The target is the ATP synthase epsilon chain from Pelagibacter ubique.

Target sequence: MSEEFKIEIVNPEKSFLSKEDVTEVVVPAFEGEMGILKDHISIISFLKPGIIKIFSKSGEDNYYVEDGIVEFKNNNLSVLTSSIFNIKDIDKDKISELLTQAEENSKNSDITDQNKYLVDQKIDVLKTLN

Starting binder sequence: DDEEVLEIIRKLKRLVRKLIEEGGKKDERFLEKVIEILRELLEIVKKRASEDDDPDDFDEDLIDLIKEFITFVIKLIKKNEEEEEEEEEN

Modelled complex:
């Protein structure tokens, strides 16, 4: 029996990812990490800063995301994000740049409590990638 | 439910706003996906409103909000097309 479904990731700055042999995706949803397998109920959910983990028979692919919307429907997972990086391709200089920017944003006195939570989550995740 | 729909709309607006603030050309496929999600949300809210014995004004407000946001995103796509035409003429 097929355990596979499709994921598409759409990013306006780069070409998007399309992969059809996916067995599980774990997304960093606001409510907590959410695992999506074939025949999962239809959902639309929000991403917080974290790691999208894509599991297939060929292995595990991991992507850093900062924000986004995930939709699962008809065994198709769609991720809409403004900032995504393959962890294998992101270098230490880029991680340091993102971390510096996030720490500056965290100090902004005009930031809302919700936005400060998201920026602090971004900082925590980026530190794990260093 | 209707609170979840509203929050999805707000997050989509934030993503689109971030693209506007960055300037330059925006990926039309990203904006098209936003419209697809908004149309799905619109159908969900319309269905819920028609099935409810006592629909409230909030469902009508959500429908209007979704329609307004779709119109806004379509205008963004059109604006990008106009900017490309001006660049080609120069």
């Amino acid at each position: 029996m097929s355990e596979e479904f499709k994921i598409e990731i759409v990013n306006p700055e780069k070409s998007f990812l399309s992969k059809e042999d996916v067995t599980e995706v774990v997304v960093p949803a606001f409510e907590g990490e959410m695992g999506i397998l074939k025949d999962h109920i239809s959902i639309i959910s929000f991403l917080k800063p974290g790691i999208i983990k894509i599991f297939s028979k060929s292995g595990e692919d991991n992507y850093y995301v900062e924000d986004g919307i995930v939709e699962f429907k008809n065994n198709n997972l769609s991720v809409l994000t403004s900032s995504i990086f393959n962890i294998k391709d992101i270098d230490k200089d880029k991680i340091s740049e993102l971390l510096t920017q996030a720490e500056e944003n965290s100090k902004n006195s005009d930031i809302t409590d919700q936005n400060k939570y998201l920026v602090d989550q971004k900082i925590d995740v980026l530190k794990t990638l260093n | 439910d209707d609170e979840e729909v509203l929050e999805i709309i707000r997050k989509l607006k934030r993503l689109v706003r971030k693209l506007i603030e960055e300037g330059g050309k925006k990926d039309e496929r990203f904006l098209e996906k936003v419209i697809e999600i908004l149309r799905e949300l619109l159908e969900i809210v319309k269905k819920r409103a028609s099935e409810d014995d006592d629909p409230d004004d909030f469902d009508e407000d959500l429908i209007d909000l979704i329609k307004e946001f779709i119109t806004f995103v379509i205008k963004l796509i059109k604006k990008n097309e106009e900017e490309e035409e001006e660049e080609e003429e120069n």

Every structure and effect described here comes from a computed prediction of the interface, not a measurement.

## Trial 1

Q: What does L12->F, in the binder's first helix, do to the starting design?

A: Predicted affinity is lower. Neither version has a reliable placement on the target, so no contact explains the drop. The start remains the running best.

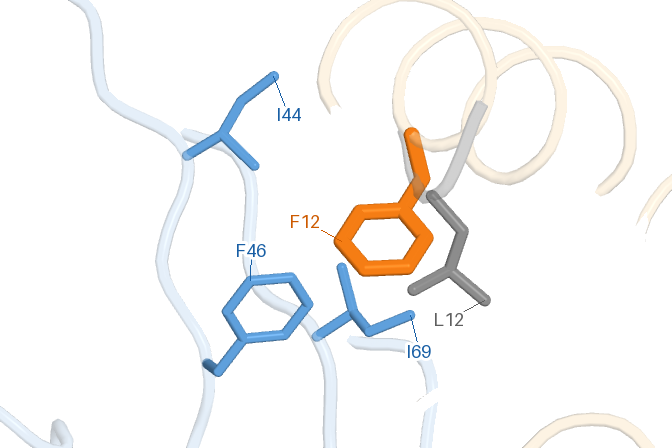
L12->F near target I44, F46 and I69, with the old binder overlaid on the new pose; the old side chain is gray, the new one orange and target residues blue. In every panel, a dashed line is a polar contact in that particular model; the text goes by what most predictions agree on, which may be fewer bonds.

## Trial 2

Q: How does the charge reversal E40->K, in helix 2, fare?

A: It underperforms the start in silico and is dropped. The binder's position is still uncertain, leaving the cause unknown.

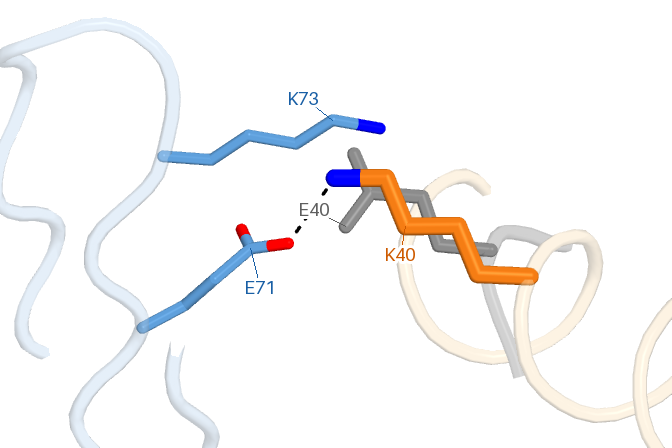
E40->K beside target E71 and K73.

## Trial 3

Q: What follows from shortening a helix 1 side chain with L19->A?

A: Computed binding goes up sharply, making this the running best. The binder now takes a definite position, with A19 against target P12. A methyl group plausibly fits beside this loop proline where leucine would crowd it.

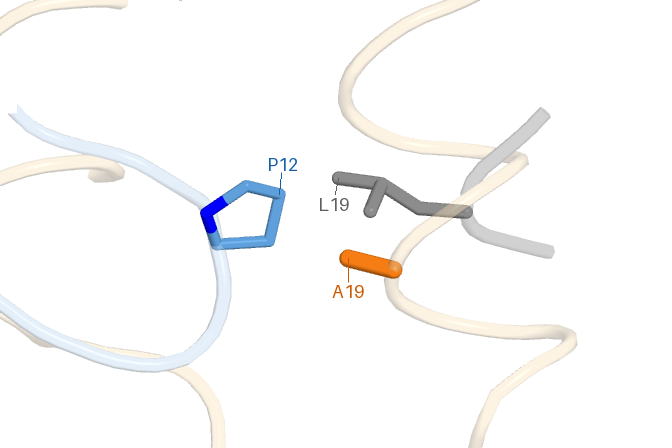
L19->A beside target P12.

## Trial 4

Q: How does I37->V, in helix 2, compare with the running best?

A: Predicted affinity is about level, and the edit is not kept. Isoleucine touches target L80, whereas the smaller valine meets target I44 and E71. Binder K33 also switches its salt bridge from target E71 to E8, so gains and losses may cancel.

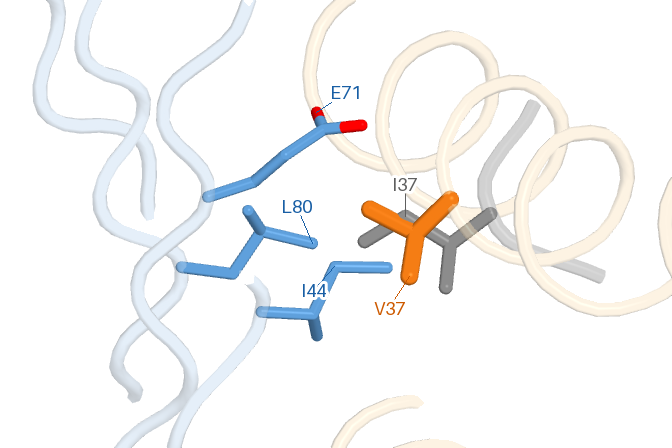
I37->V among target I44, E71 and L80.

## Trial 5

Q: What is the effect of L12->E/E40->R, in helices 1 and 2?

A: The pair is strongly disfavored by the calculation and leaves no dependable pose. In the running best, L12 rests on target I69, a hydrophobic neighbor ill suited to a carboxylate. Binder E40 forms a salt bridge with target K73, which arginine cannot do. Either edit could be responsible.

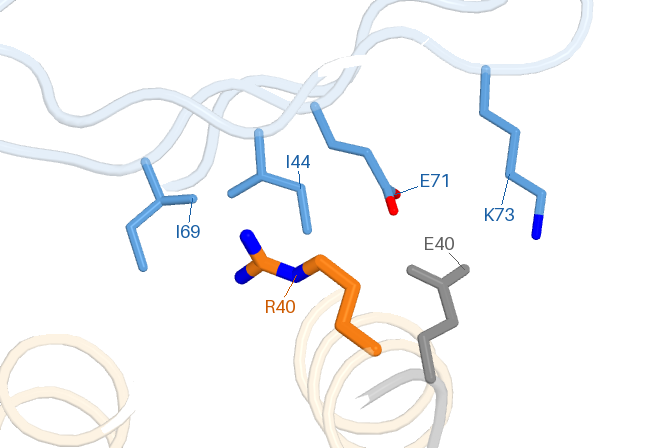
E40->R overlaid on the earlier pose, with target I44, I69, E71 and K73.

## Trial 6

Q: What comes of E7->Y/K25->E, in helix 1 and the following loop?

A: Computed binding goes down steeply, and the placement becomes unreliable. Beforehand, E7 lies against target F46, while binder K25 grazes target P12 and E13. A new glutamate might be repelled by target E13, or tyrosine might fit poorly, but the edits are not separated.

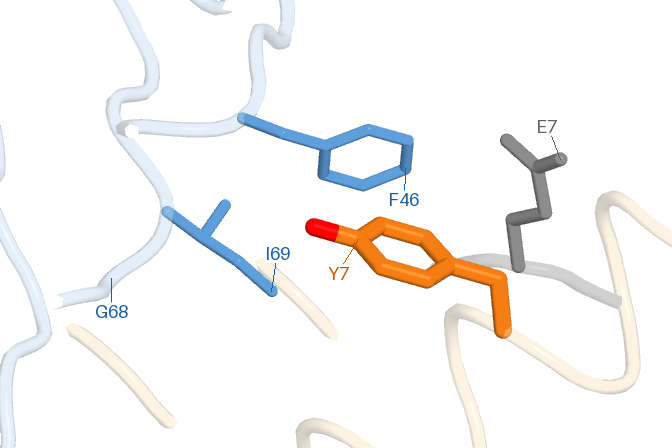
E7->Y overlaid on the earlier pose, with target F46, G68 and I69.

## Trial 7

Q: How does the design respond to K26->P/K33->V, in the loop and helix 2?

A: It outperforms the running best in silico, and both edits carry forward. Position 33 gives up a salt bridge to target E71 and a hydrogen bond to target S78, and as valine it nestles against target V10 and L80. Position 26 only brushes target P12, before and after. Elsewhere, binder K11 gains a salt bridge to target D67. Valine probably suits the nonpolar strand surface, though proline could also help by stiffening the loop.

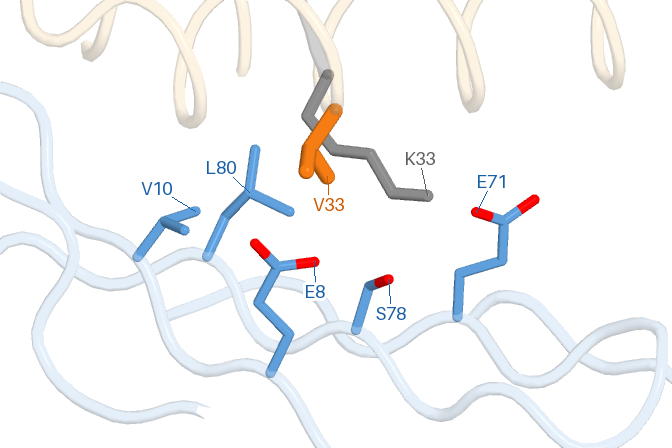
K33->V with target E8, V10, E71, S78 and L80.

## Trial 8

Q: What happens with E22->H/R29->H/F30->H, spanning helices 1 and 2?

A: Predicted affinity is far lower, with no trustworthy pose. Replacing E22 removes a negative charge near target E13. However, the binder also loses R29, which pairs with target E8, and F30, which covers target V10, N11, P12 and L80. Histidine, mostly uncharged and more polar than phenylalanine, is likely a poor substitute for one or both.

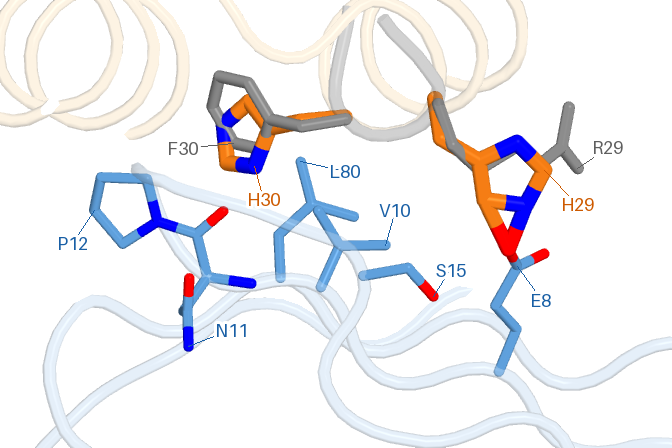
R29->H/F30->H near target E8, V10, N11, P12 and L80.

## Trial 9

Q: Where does E7->R/R29->E/L41->E, across the same two helices, leave the design?

A: It underperforms by a wide margin in silico and loses its defined placement. Glutamate at 29 would face target E8, formerly a salt bridge partner, while glutamate at 41 would put charge where leucine touches target I44. Binder E7's contact with target F46 may suffer too. No single cause is isolated.

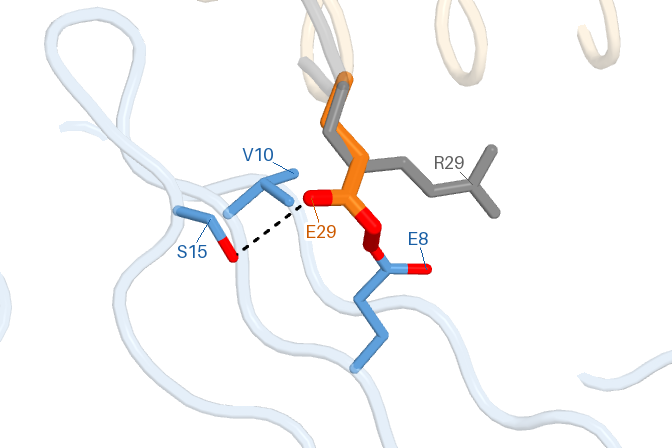
R29->E near target E8, V10 and S15.

## Trial 10

Q: What does the charge reversal D64->K do in helix 3?

A: Computed binding is essentially unchanged, so the running best stands. Neither side chain keeps a consistent contact with the target, which probably explains the indifference.

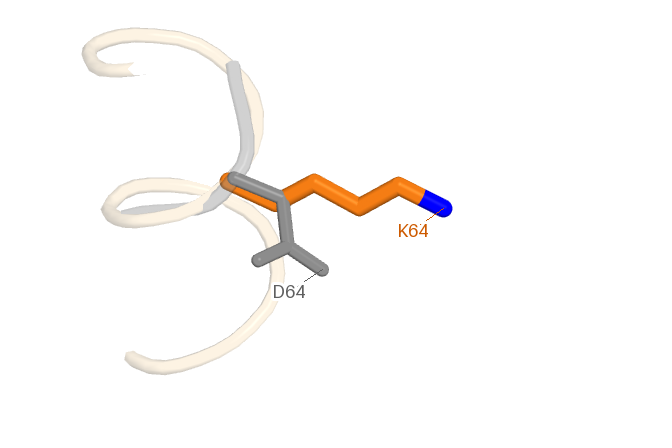
D64->K, with no target residue near enough to draw.

## Trial 11

Q: How does A19->S/R29->Y/E40->R, in helices 1 and 2, turn out?

A: The calculation heavily disfavors it and finds no reliable pose. The edits put a hydroxyl where A19 meets target P12 and remove the side chains that form salt bridges with target E8 and K73. Any of the three could contribute.

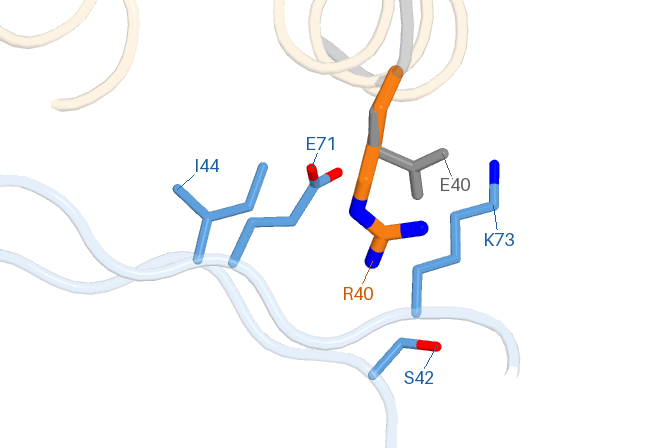
E40->R overlaid on the earlier pose, with target S42, I44, E71 and K73.

## Trial 12

Q: What results from I8->Q, in helix 1?

A: Predicted affinity is much lower. Both side chains touch target F46, but a polar amide may be a poorer partner for that ring. Binder D27 also loses a hydrogen bond to the backbone of target S15, while binder L15 and I37 gain contacts. These shifts do not fully explain so large a drop.

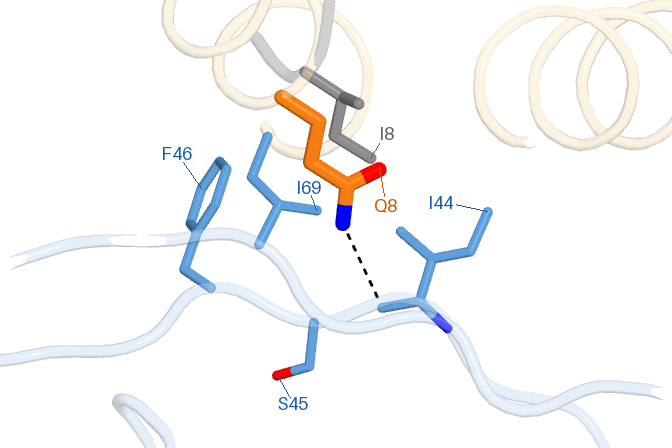
I8->Q with target I44, S45, F46 and I69.

## Trial 13

Q: What does adding a hydroxyl through F30->Y, in helix 2, do?

A: Computed binding goes up, giving a new running best. Tyrosine covers target V10, N11, P12 and L80 just as phenylalanine does. Binder L15 now reaches target I69 and L80, and binder V34 also meets target L80. Binder E22 no longer sits near the like-charged target E13, although polar links to target D67 and S15 disappear. The gain may reflect snugger hydrophobic seating, since no hydrogen bond from the hydroxyl to the target appears.

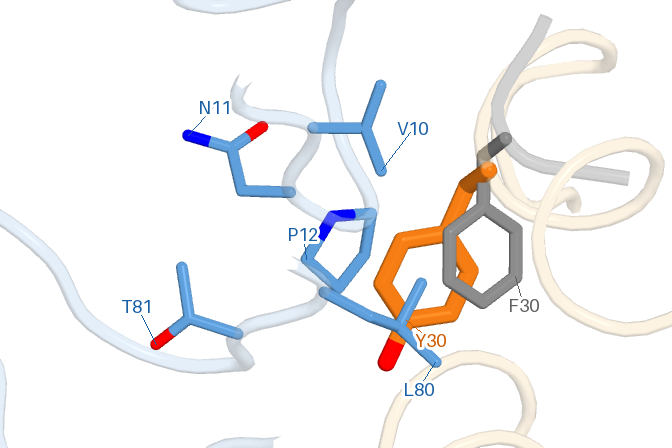
F30->Y with target V10, N11, P12 and L80.

## Trial 14

Q: With Y30 in place, how does I8->Q fare?

A: It underperforms the running best in silico. Glutamine keeps isoleucine's contacts with target I44 and F46 and adds a hydrogen bond to the backbone of target I44. That bond apparently does not repay the cost of a polar group on a hydrophobic patch.

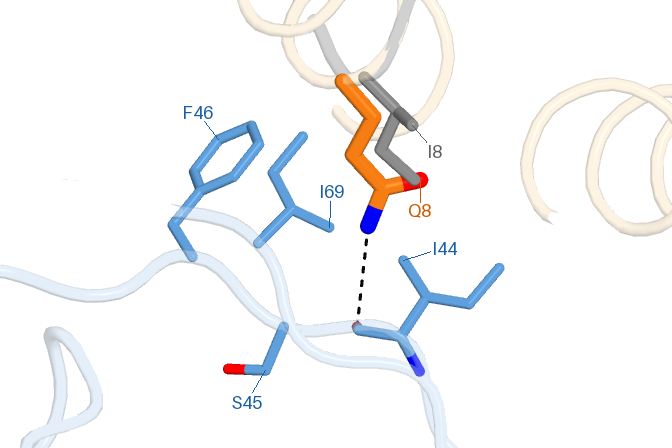
I8->Q beside target I44, S45, F46 and I69.

## Trial 15

Q: What is the effect of D27->M, in the loop between helices 1 and 2?

A: The edit is disfavored by the calculation. Both residues make a backbone-to-backbone hydrogen bond with target P12 and lie against target E13 and K14, and methionine also reaches target S15. The extra contact does not explain a loss, but aspartate may better suit these polar surroundings.

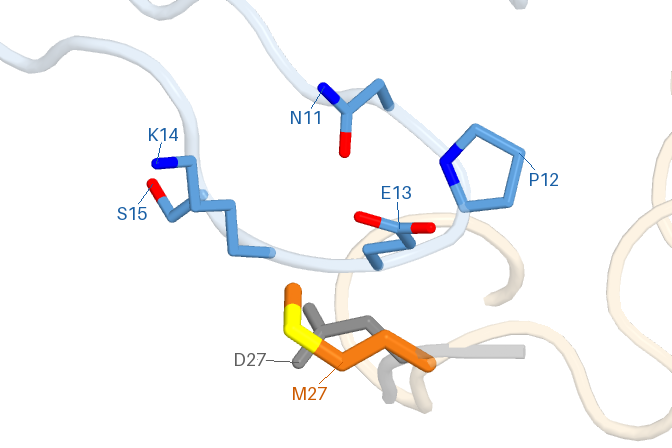
D27->M alongside target P12, E13, K14 and S15.

## Trial 16

Q: How does V33->S, in helix 2, compare?

A: Computed binding goes down greatly, and the binder no longer settles into a clear position. Valine sits against target V10 and L80, and the smaller, polar serine presumably cannot supply that hydrophobic contact.

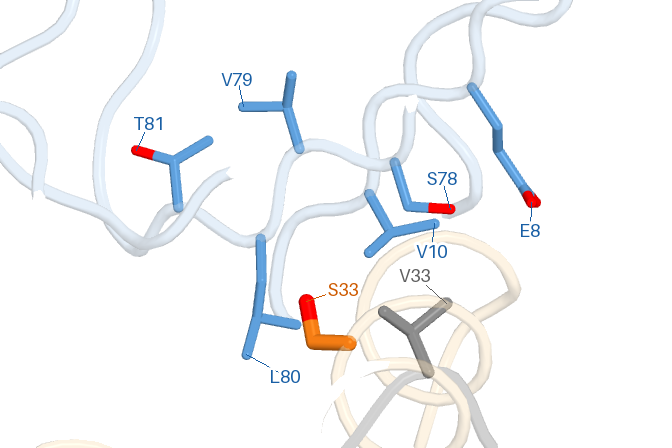
V33->S overlaid on the earlier pose, with target E8, V10, S78 and L80.

## Trial 17

Q: What comes of K11->E/K13->Q/E36->K, in helices 1 and 2?

A: Predicted affinity is higher, and all three edits enter the running best. Where E36 hardly reaches target E71, K36 forms a salt bridge with it and a hydrogen bond to target S78. Position 11 stays on target F46 and I69, now with a like charge near target D67, which gains binder R14 as a salt bridge partner. Position 13 has no lasting target contact either way, and binder E40 loses its salt bridge to target K73. K36 is a plausible source of the gain, but it is not tested alone.

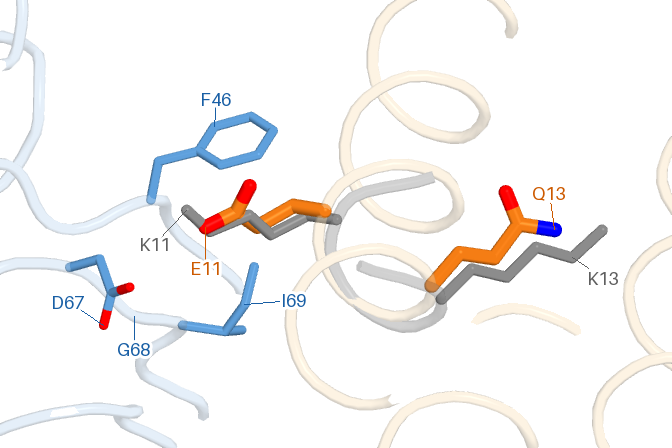
K11->E/K13->Q with target F46, D67, G68 and I69.

## Trial 18

Q: How does I8->Q/E40->S, in helices 1 and 2, perform?

A: It roughly ties the running best in silico and is not adopted. Q8 again keeps the contacts with target I44 and F46 and bonds to the backbone of target I44. Binder S40 gives up contact with target K73 but replaces a like-charge approach to target E71 with a hydrogen bond. That relief may offset a cost from glutamine, though the background has also changed.

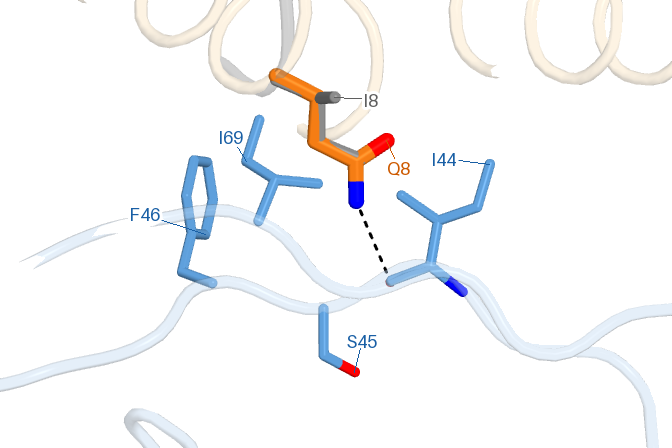
I8->Q near target I44, S45, F46 and I69.

## What the predictions favor

The overall best design comes from trial 17, with far higher predicted affinity than the start and a confidently modelled interface. It carries K11->E/K13->Q/L19->A/K26->P/F30->Y/K33->V/E36->K.

Final binder sequence: DDEEVLEIIRELQRLVRKAIEEGGKPDERYLEVVIKILRELLEIVKKRASEDDDPDDFDEDLIDLIKEFITFVIKLIKKNEEEEEEEEEN

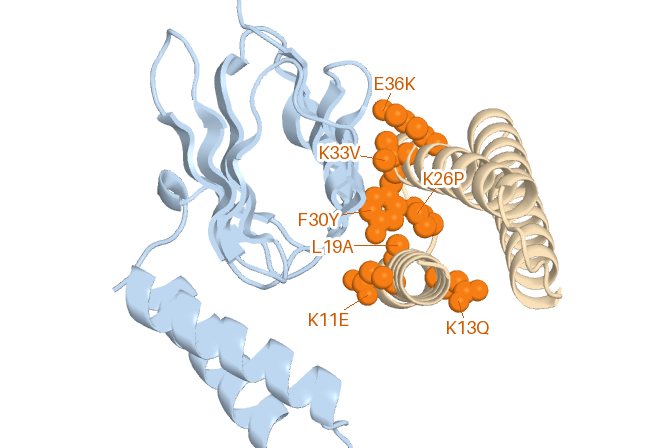
The whole final complex, with the target pale blue, the binder pale orange and side chains that differ from the start as orange spheres.

The predictions favor two helices laying nonpolar side chains across the target's strands. Single edits support a small alanine at binder position 19 against target P12, tyrosine at 30 over target V10, N11, P12 and L80, valine at 33 on target V10 and L80, and isoleucine at 8 on target I44 and F46. Binder L12, L15, V34, I37 and L41 complete this face, with valine tolerated at 37.

Around that core, the favored design pairs opposite charges: binder R14 with target D67, binder R29 with target E8, binder K36 with target E71, and binder E43 with target K73. The individual worth of these pairs is less certain, because it rests on modelled contacts and combined edits.

The calculation disfavors the bulkier leucine at binder position 19, serine at 33, methionine at 27 and glutamine alone at 8. Combinations that replace R29, or put charge on hydrophobic positions 12 or 41, are also predicted to bind far more weakly.